Side-chain changes in a minibinder designed against L-fucose mutarotase

The target is L-fucose mutarotase from Acidobacteriota.

Target sequence: MKKSAPKKSRVSKKNKRYCLTLDLKNDPKLIAEYKKYHEKIWPEITRSITGSGIVDLEIYLLGTRMFMIMEVNGKFSFEAKSKADESNPKVQEWEQLMWKFQQPLPQAKPGQKWMLMDRIFKLES

Starting binder sequence: QLEKAEKTYEEVVEAMQQLKQNPPSPEEAAKVLEPLYDTLSAGLKEIKKIRKELEKSGGDEDEETKVEYLLWNFFTAMNMIKRWIKRLRKQQ

All structures and binding outcomes described here are computed predictions, not laboratory measurements.

1. The first round changes binder glutamate 64 to aspartate, in helix 3. Predicted target engagement is comparable to that of the parent sequence, the best design so far. Both acids only graze target Lys16, so shortening the side chain probably gives up little. The change is not kept.

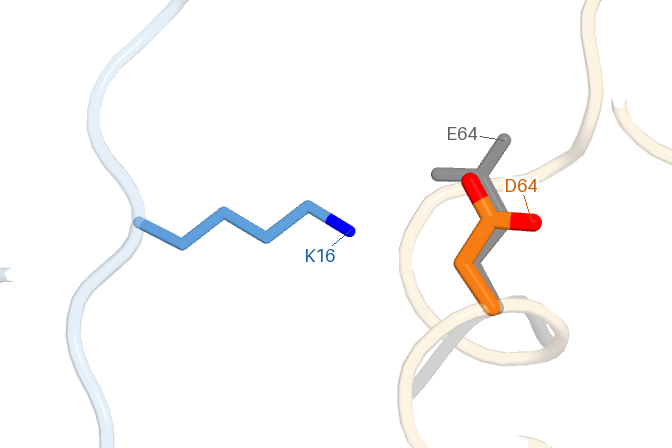
Glutamate 64 to aspartate beside target Lys16, with the old side chain in gray, the new one in orange and target residues in blue. Dashes in these pictures mark polar contacts in a single prediction; the text goes by what most predictions agree on, which may be fewer bonds.

2. With glutamate 64 to proline, glutamate 68 to asparagine and phenylalanine 75 to lysine in place, the binder is predicted to underperform the parent sequence by a wide margin. No reliable bound arrangement emerges. Proline may disturb helix 3, and lysine puts a positive charge where the ring lay against target Glu79 and Lys83, but neither explanation is tested alone.

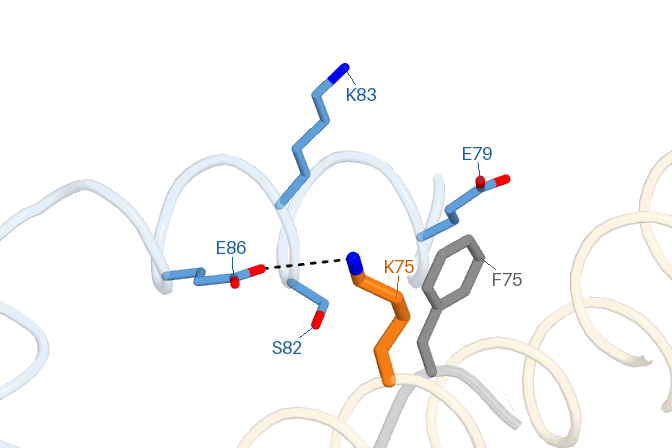
Phenylalanine 75 to lysine, with target Glu79, Ser82, Lys83 and Glu86.

3. The binder is changed by glutamine 17 to isoleucine, tyrosine 69 to alanine and lysine 82 to proline. No net effect on binding is predicted, and the parent sequence stands. Isoleucine preserves the contact with target Pro110, and binder position 82 stays clear of the target. Alanine gives up most of the packing against target Leu116, apparently at little cost in this background.

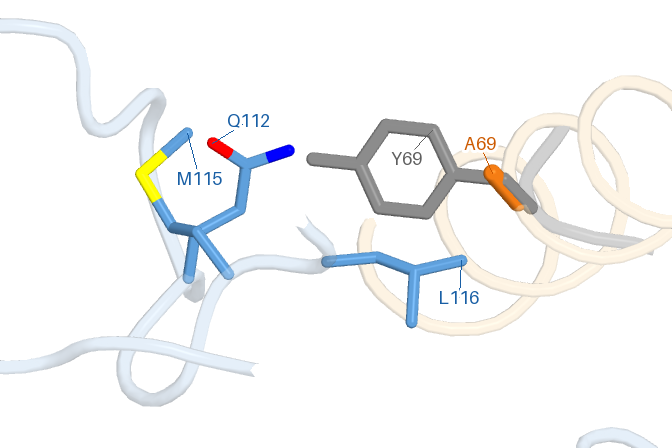
Tyrosine 69 to alanine, with target Gln112, Met115 and Leu116.

4. The effect of valine 13 to leucine, glutamate 61 to valine and threonine 65 to tyrosine is a large predicted reduction in engagement. The original residues meet target Lys109, Arg119 and Tyr18, respectively, whereas the variant cannot be placed with confidence. It loses an acid and enlarges two contact residues, so lost charge pairing and crowding are both plausible causes.

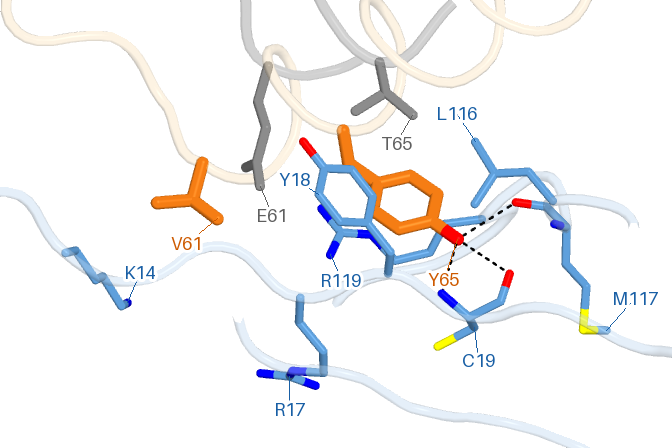
Threonine 65 to tyrosine and glutamate 61 to valine, with target residues including Arg17, Tyr18, Leu116 and Arg119.

5. Carrying lysine 48 to histidine, glutamate 61 to valine and glutamate 68 to serine, the binder falls short of the parent sequence in predicted binding. The first two changes remove salt bridges to target Glu79 and Arg119. Serine only brushes target Ser77 and Phe78, and binder Trp72 loses contact with target Trp114. These losses may act together.

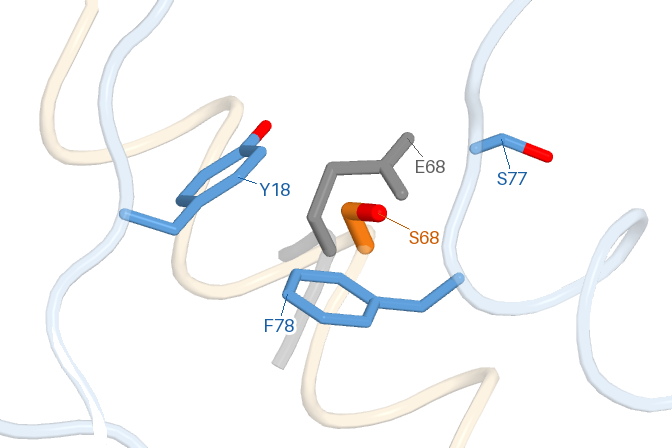
Glutamate 68 to serine, with target Tyr18, Ser77 and Phe78.

6. This round changes tyrosine 9 to tryptophan, valine 13 to alanine and glutamate 68 to tryptophan. Impaired binding is predicted, with no dependable model of the complex. Binder Tyr9 had hydrogen-bonded to target Gln112, and binder Val13 had rested on target Lys109. The two bulky indole rings may be hard to accommodate, although no new contacts can be read to support this.

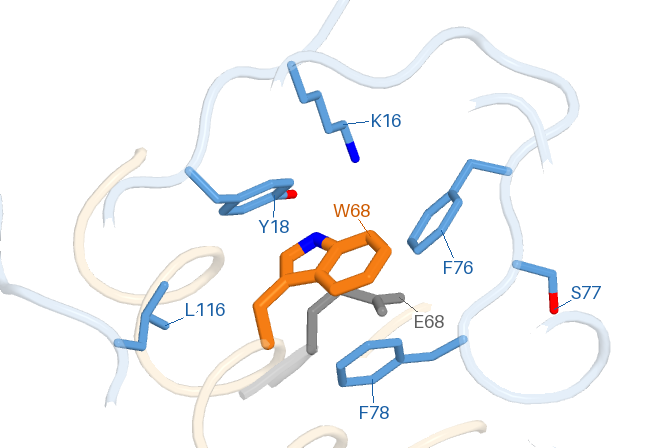
Glutamate 68 to tryptophan, with target residues including Lys16, Tyr18, Ser77 and Phe78.

7. Changing phenylalanine 75 to leucine, in helix 3, greatly improves predicted engagement, and the variant becomes the parent sequence. The ring lay against target Glu79 and Lys83, while leucine packs against Glu79 alone. Binder Glu68 gains contact with target Ser77, though binder Glu61 loses its salt bridge to target Arg119. The gain belongs to this single change, and suggests that a smaller, nonpolar side chain seats better against the target helix.

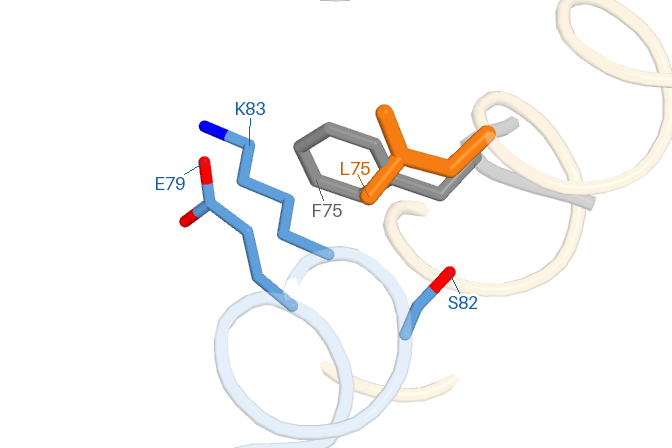
Phenylalanine 75 to leucine, with target Glu79, Ser82 and Lys83.

8. With threonine 65 to isoleucine, glutamate 68 to aspartate and asparagine 73 to serine, the binder is predicted to outperform the parent sequence, and all three changes are carried forward. Isoleucine extends packing from target Tyr18 to Lys16 and Leu116. Aspartate trades a hydrogen bond to the backbone of target Phe78 for a salt bridge with Lys16 and a hydrogen bond to Tyr18, and packs against both rings. Serine loses the hydrogen bond to target Gln112, and binder Lys48 loses its salt bridge to target Glu79. Closer engagement of the target's strands probably outweighs these losses, though no change is isolated.

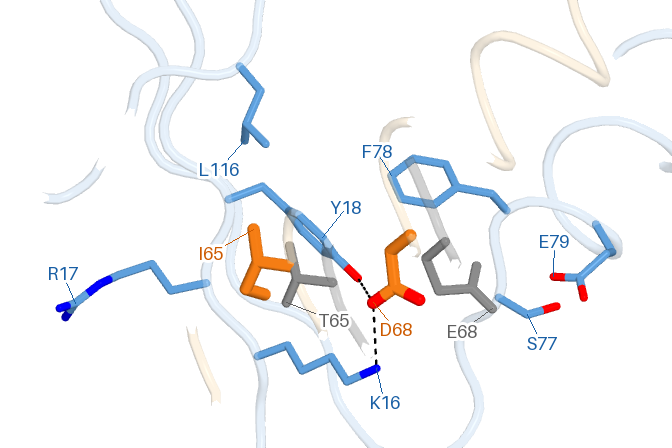
Glutamate 68 to aspartate and threonine 65 to isoleucine, with target residues including Lys16, Tyr18, Phe78 and Leu116.

9. The binder next receives tyrosine 9 to phenylalanine, valine 13 to glycine and threonine 76 to serine. Enhanced binding is predicted, making this the new parent sequence. Phenylalanine still lies against target Lys109 and Gln112 but cannot hydrogen-bond to the backbone of Pro110. Glycine relinquishes most of valine's contact with that loop, serine stays against target Gly111, and binder Met16 regains contact with target Pro110. Smaller side chains may let the loop settle closer, but the contacts alone do not explain the gain.

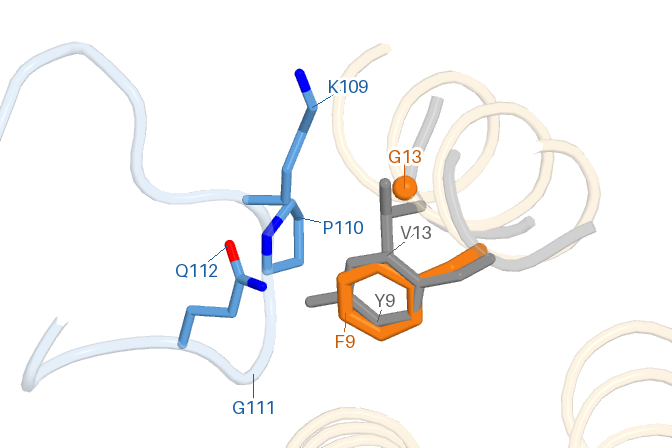
Tyrosine 9 to phenylalanine and valine 13 to glycine, with the target loop from Lys109 to Gln112.

10. Lysine 56 to glutamate, in helix 2, leaves predicted engagement comparable to that of the parent sequence, which is retained. Lysine has no lasting target contact, and glutamate only skims target Arg10. The charges are complementary, but the encounter seems too marginal to matter.

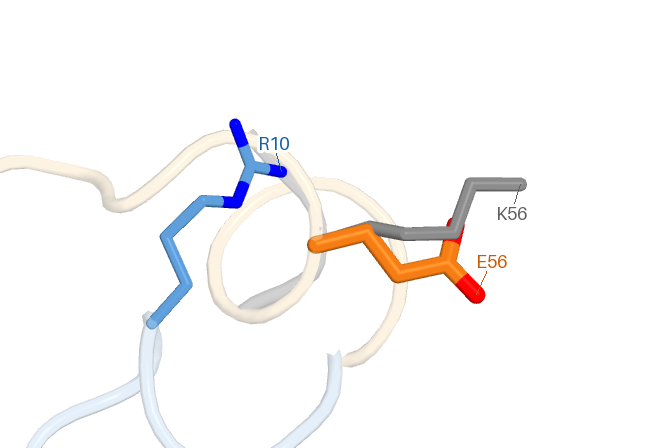
Lysine 56 to glutamate, with target Arg10.

11. With lysine 4 to alanine, alanine 5 to leucine and lysine 7 to arginine, the binder is predicted to match the parent sequence and does not replace it. These positions near the start of helix 1 make no persistent target contact before or after, which probably explains their tolerance.

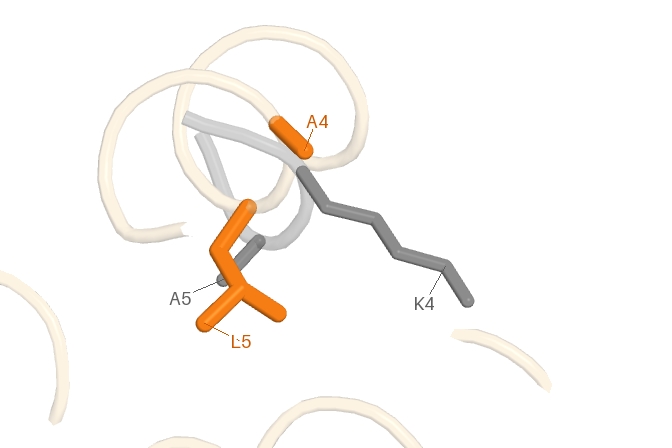
Lysine 4 to alanine and alanine 5 to leucine, with no target residue near enough to be drawn.

12. The changes here are glutamine 17 to alanine, lysine 31 to arginine and arginine 89 to lysine. No net effect on binding is expected, and none is kept. Alanine retains only a trace of the contact with target Pro110, which thus appears dispensable. The other two changes conserve charge away from the interface.

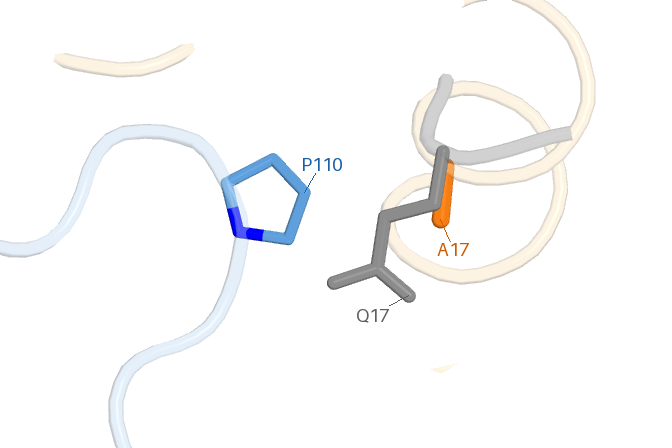
Glutamine 17 to alanine, with target Pro110.

13. Together, tryptophan 72 to leucine, serine 73 to alanine and arginine 87 to glutamine reduce predicted engagement. Tryptophan spans target Leu20 and Phe78, whereas leucine reaches only Phe78. Alanine cannot make the hydrogen bond to target Gln112 that serine forms in the current parent sequence, and binder position 87 is outside the interface. New polar contacts, from binder Glu10 to target Lys109 and binder Tyr69 to target Gln112, apparently fail to compensate.

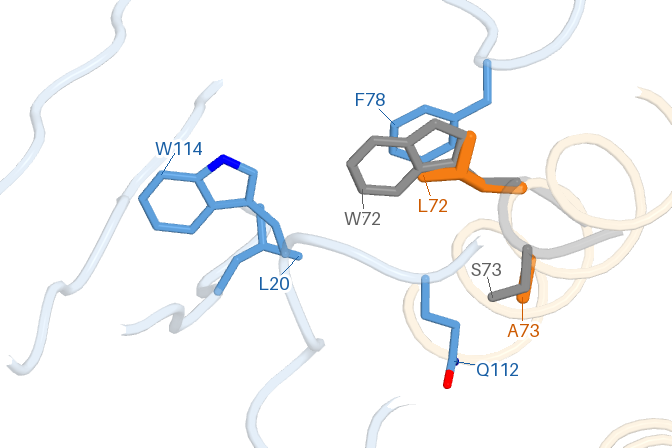
Tryptophan 72 to leucine and serine 73 to alanine, with target Leu20, Phe78, Gln112 and Trp114.

14. With glutamate 14 to aspartate, glutamine 17 to alanine and methionine 80 to leucine in place, predicted binding matches that of the parent sequence, which stands. Aspartate gains a salt bridge to target Lys109, while alanine and leucine both loosen the packing on target Pro110. These effects may cancel, or each may be small.

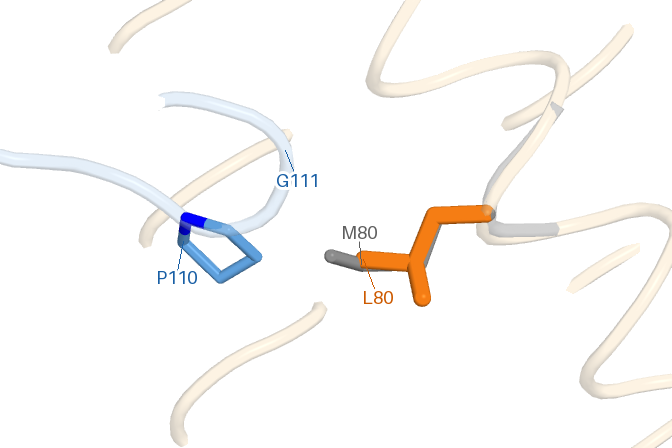
Methionine 80 to leucine, with target Pro110 and Gly111.

15. The binder is changed by aspartate 68 to glutamate, leucine 75 to phenylalanine and serine 76 to threonine, each restoring a starting residue. Severe impairment of binding is predicted. Glutamate still packs on target Tyr18 and Phe78 but loses the polar bonds to Lys16 and Tyr18, and threonine remains against target Gly111. Phenylalanine spreads over target Glu79, Ser82 and Lys83, while the binder's salt bridges from Arg51 to target Glu79 and from Glu61 to target Arg119 disappear. As in round 7, broader contact at binder position 75 accompanies a poorer prediction, consistent with the ring obstructing a close fit.

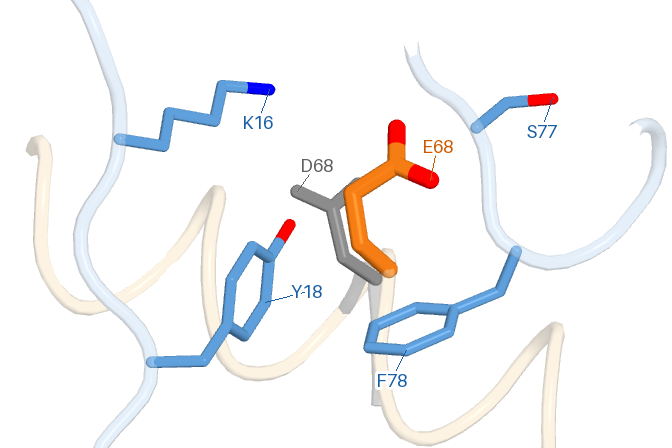
Aspartate 68 to glutamate, with target Lys16, Tyr18, Ser77 and Phe78.

16. The combination of lysine 66 to arginine, tyrosine 69 to glutamate and serine 76 to threonine sharply reduces predicted engagement. Tyrosine covers target Leu20, Met115 and Leu116 and hydrogen-bonds to the backbone of Trp114. Glutamate keeps only the Leu116 contact and lies near the like charge of target Asp118, which arginine merely grazes. The binder shifts, moving Thr76 onto target Gln112 and Ile65 off target Lys16 and Tyr18. Since alanine was tolerated at binder position 69 in an earlier background, the added charge may matter more than the missing ring.

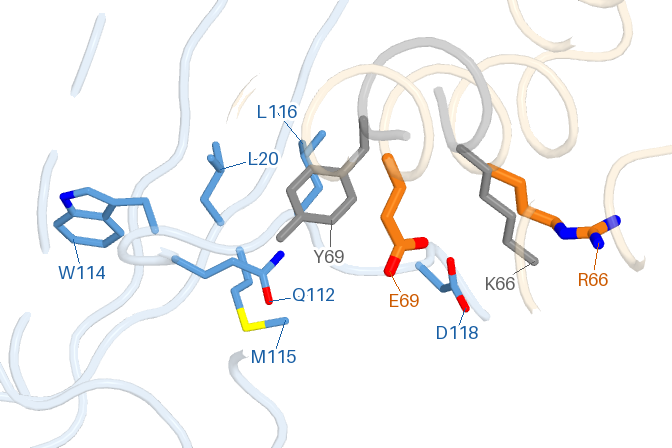
Tyrosine 69 to glutamate and lysine 66 to arginine, with target residues including Leu20, Trp114, Leu116 and Asp118.

17. With phenylalanine 9 to tyrosine, glycine 13 to alanine and aspartate 68 to glutamate, the binder is predicted to underperform the parent sequence. Tyrosine recovers the hydrogen bond to the backbone of target Pro110, and alanine adds packing on that loop. Glutamate again forfeits the polar bonds to target Lys16 and Tyr18, and binder Trp72 leaves target Leu20, among other losses. The repetition suggests that this site suits the shorter acid.

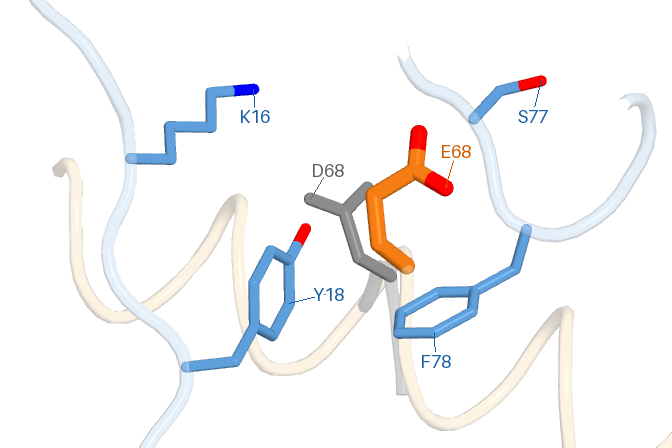
Aspartate 68 to glutamate, beside target Lys16, Tyr18, Ser77 and Phe78.

18. This round introduces aspartate 62 to proline, tyrosine 69 to tryptophan and serine 76 to alanine. The predicted consequence is weaker binding. Proline removes a salt bridge to target Arg119 and may strain helix 3. Tryptophan keeps most of tyrosine's contacts but exchanges target Leu20 for Gln112, while alanine stays against target Gly111. Either of the first two changes could reasonably account for the decline.

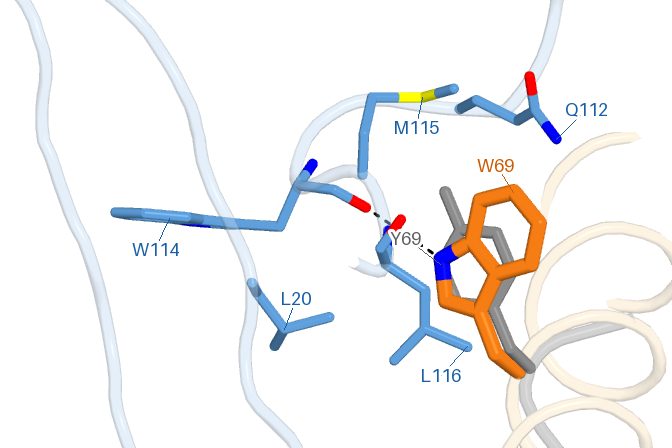
Tyrosine 69 to tryptophan, with target Leu20, Gln112, Trp114, Met115 and Leu116.

19. Glutamine 17 to methionine, glutamate 64 to asparagine and isoleucine 65 to valine give predicted engagement comparable to that of the parent sequence, and are not kept. Methionine maintains packing on target Pro110. Both other changes lose contact with target Lys16, but valine still covers target Tyr18 and Leu116, which seems sufficient. Binder Lys66 also gains a salt bridge to target Asp118.

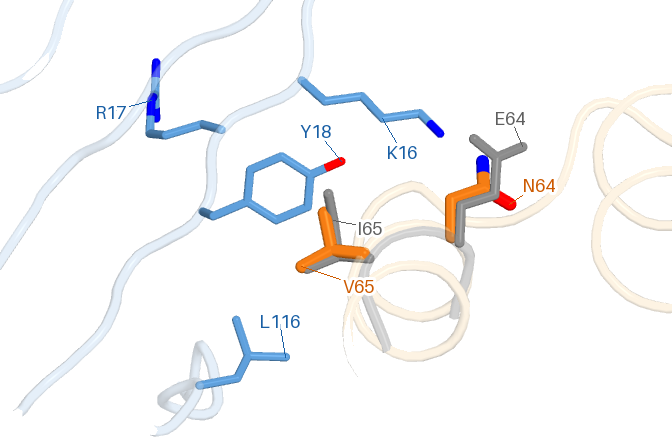
Isoleucine 65 to valine and glutamate 64 to asparagine, with target Lys16, Arg17, Tyr18 and Leu116.

The best design is the one from round 9, which combines the changes of rounds 7, 8 and 9. It is predicted to bind far better than the starting binder, with a confidently modelled interface.

Final binder sequence: QLEKAEKTFEEVGEAMQQLKQNPPSPEEAAKVLEPLYDTLSAGLKEIKKIRKELEKSGGDEDEEIKVDYLLWSFLSAMNMIKRWIKRLRKQQ

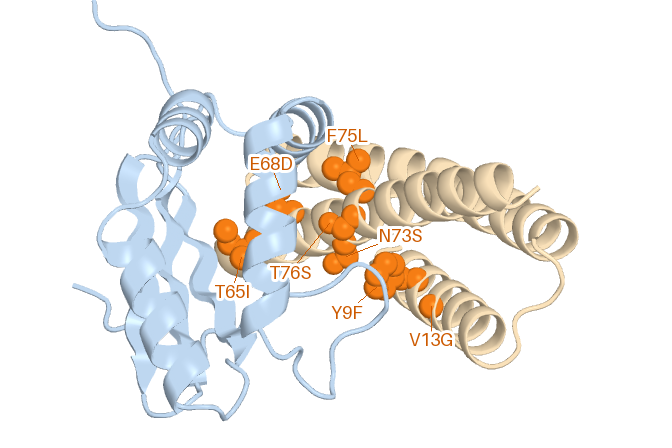
The final complex, with the target in pale blue, the binder in pale orange and side chains that differ from the start as orange spheres.

The predictions favor an interface carried by binder helix 3. The clearest preference is for leucine over phenylalanine at position 75, against target Glu79. Other preferences are inferred from grouped changes: a branched nonpolar residue at 65 over target Tyr18 and Leu116, aspartate at 68 to bond with target Lys16 and Tyr18, tyrosine at 69 over target Leu20, Met115 and Leu116, and tryptophan at 72 across target Leu20 and Phe78. Binder Phe9, Gly13, Ser73 and Ser76 suit the target loop from Lys109 to Gln112, while position 17 tolerates varied side chains. At the edges, the favored design pairs binder Glu61 and Asp62 with target Arg119, and binder Arg51 with target Glu79.

The predictions argue against aromatic bulk at binder positions 65, 68 and 75, glutamate at 68 or 69, a smaller residue at 72, and proline at 62 or 64. Overall, they favor side chains sized to their sites over those that simply touch more of the target.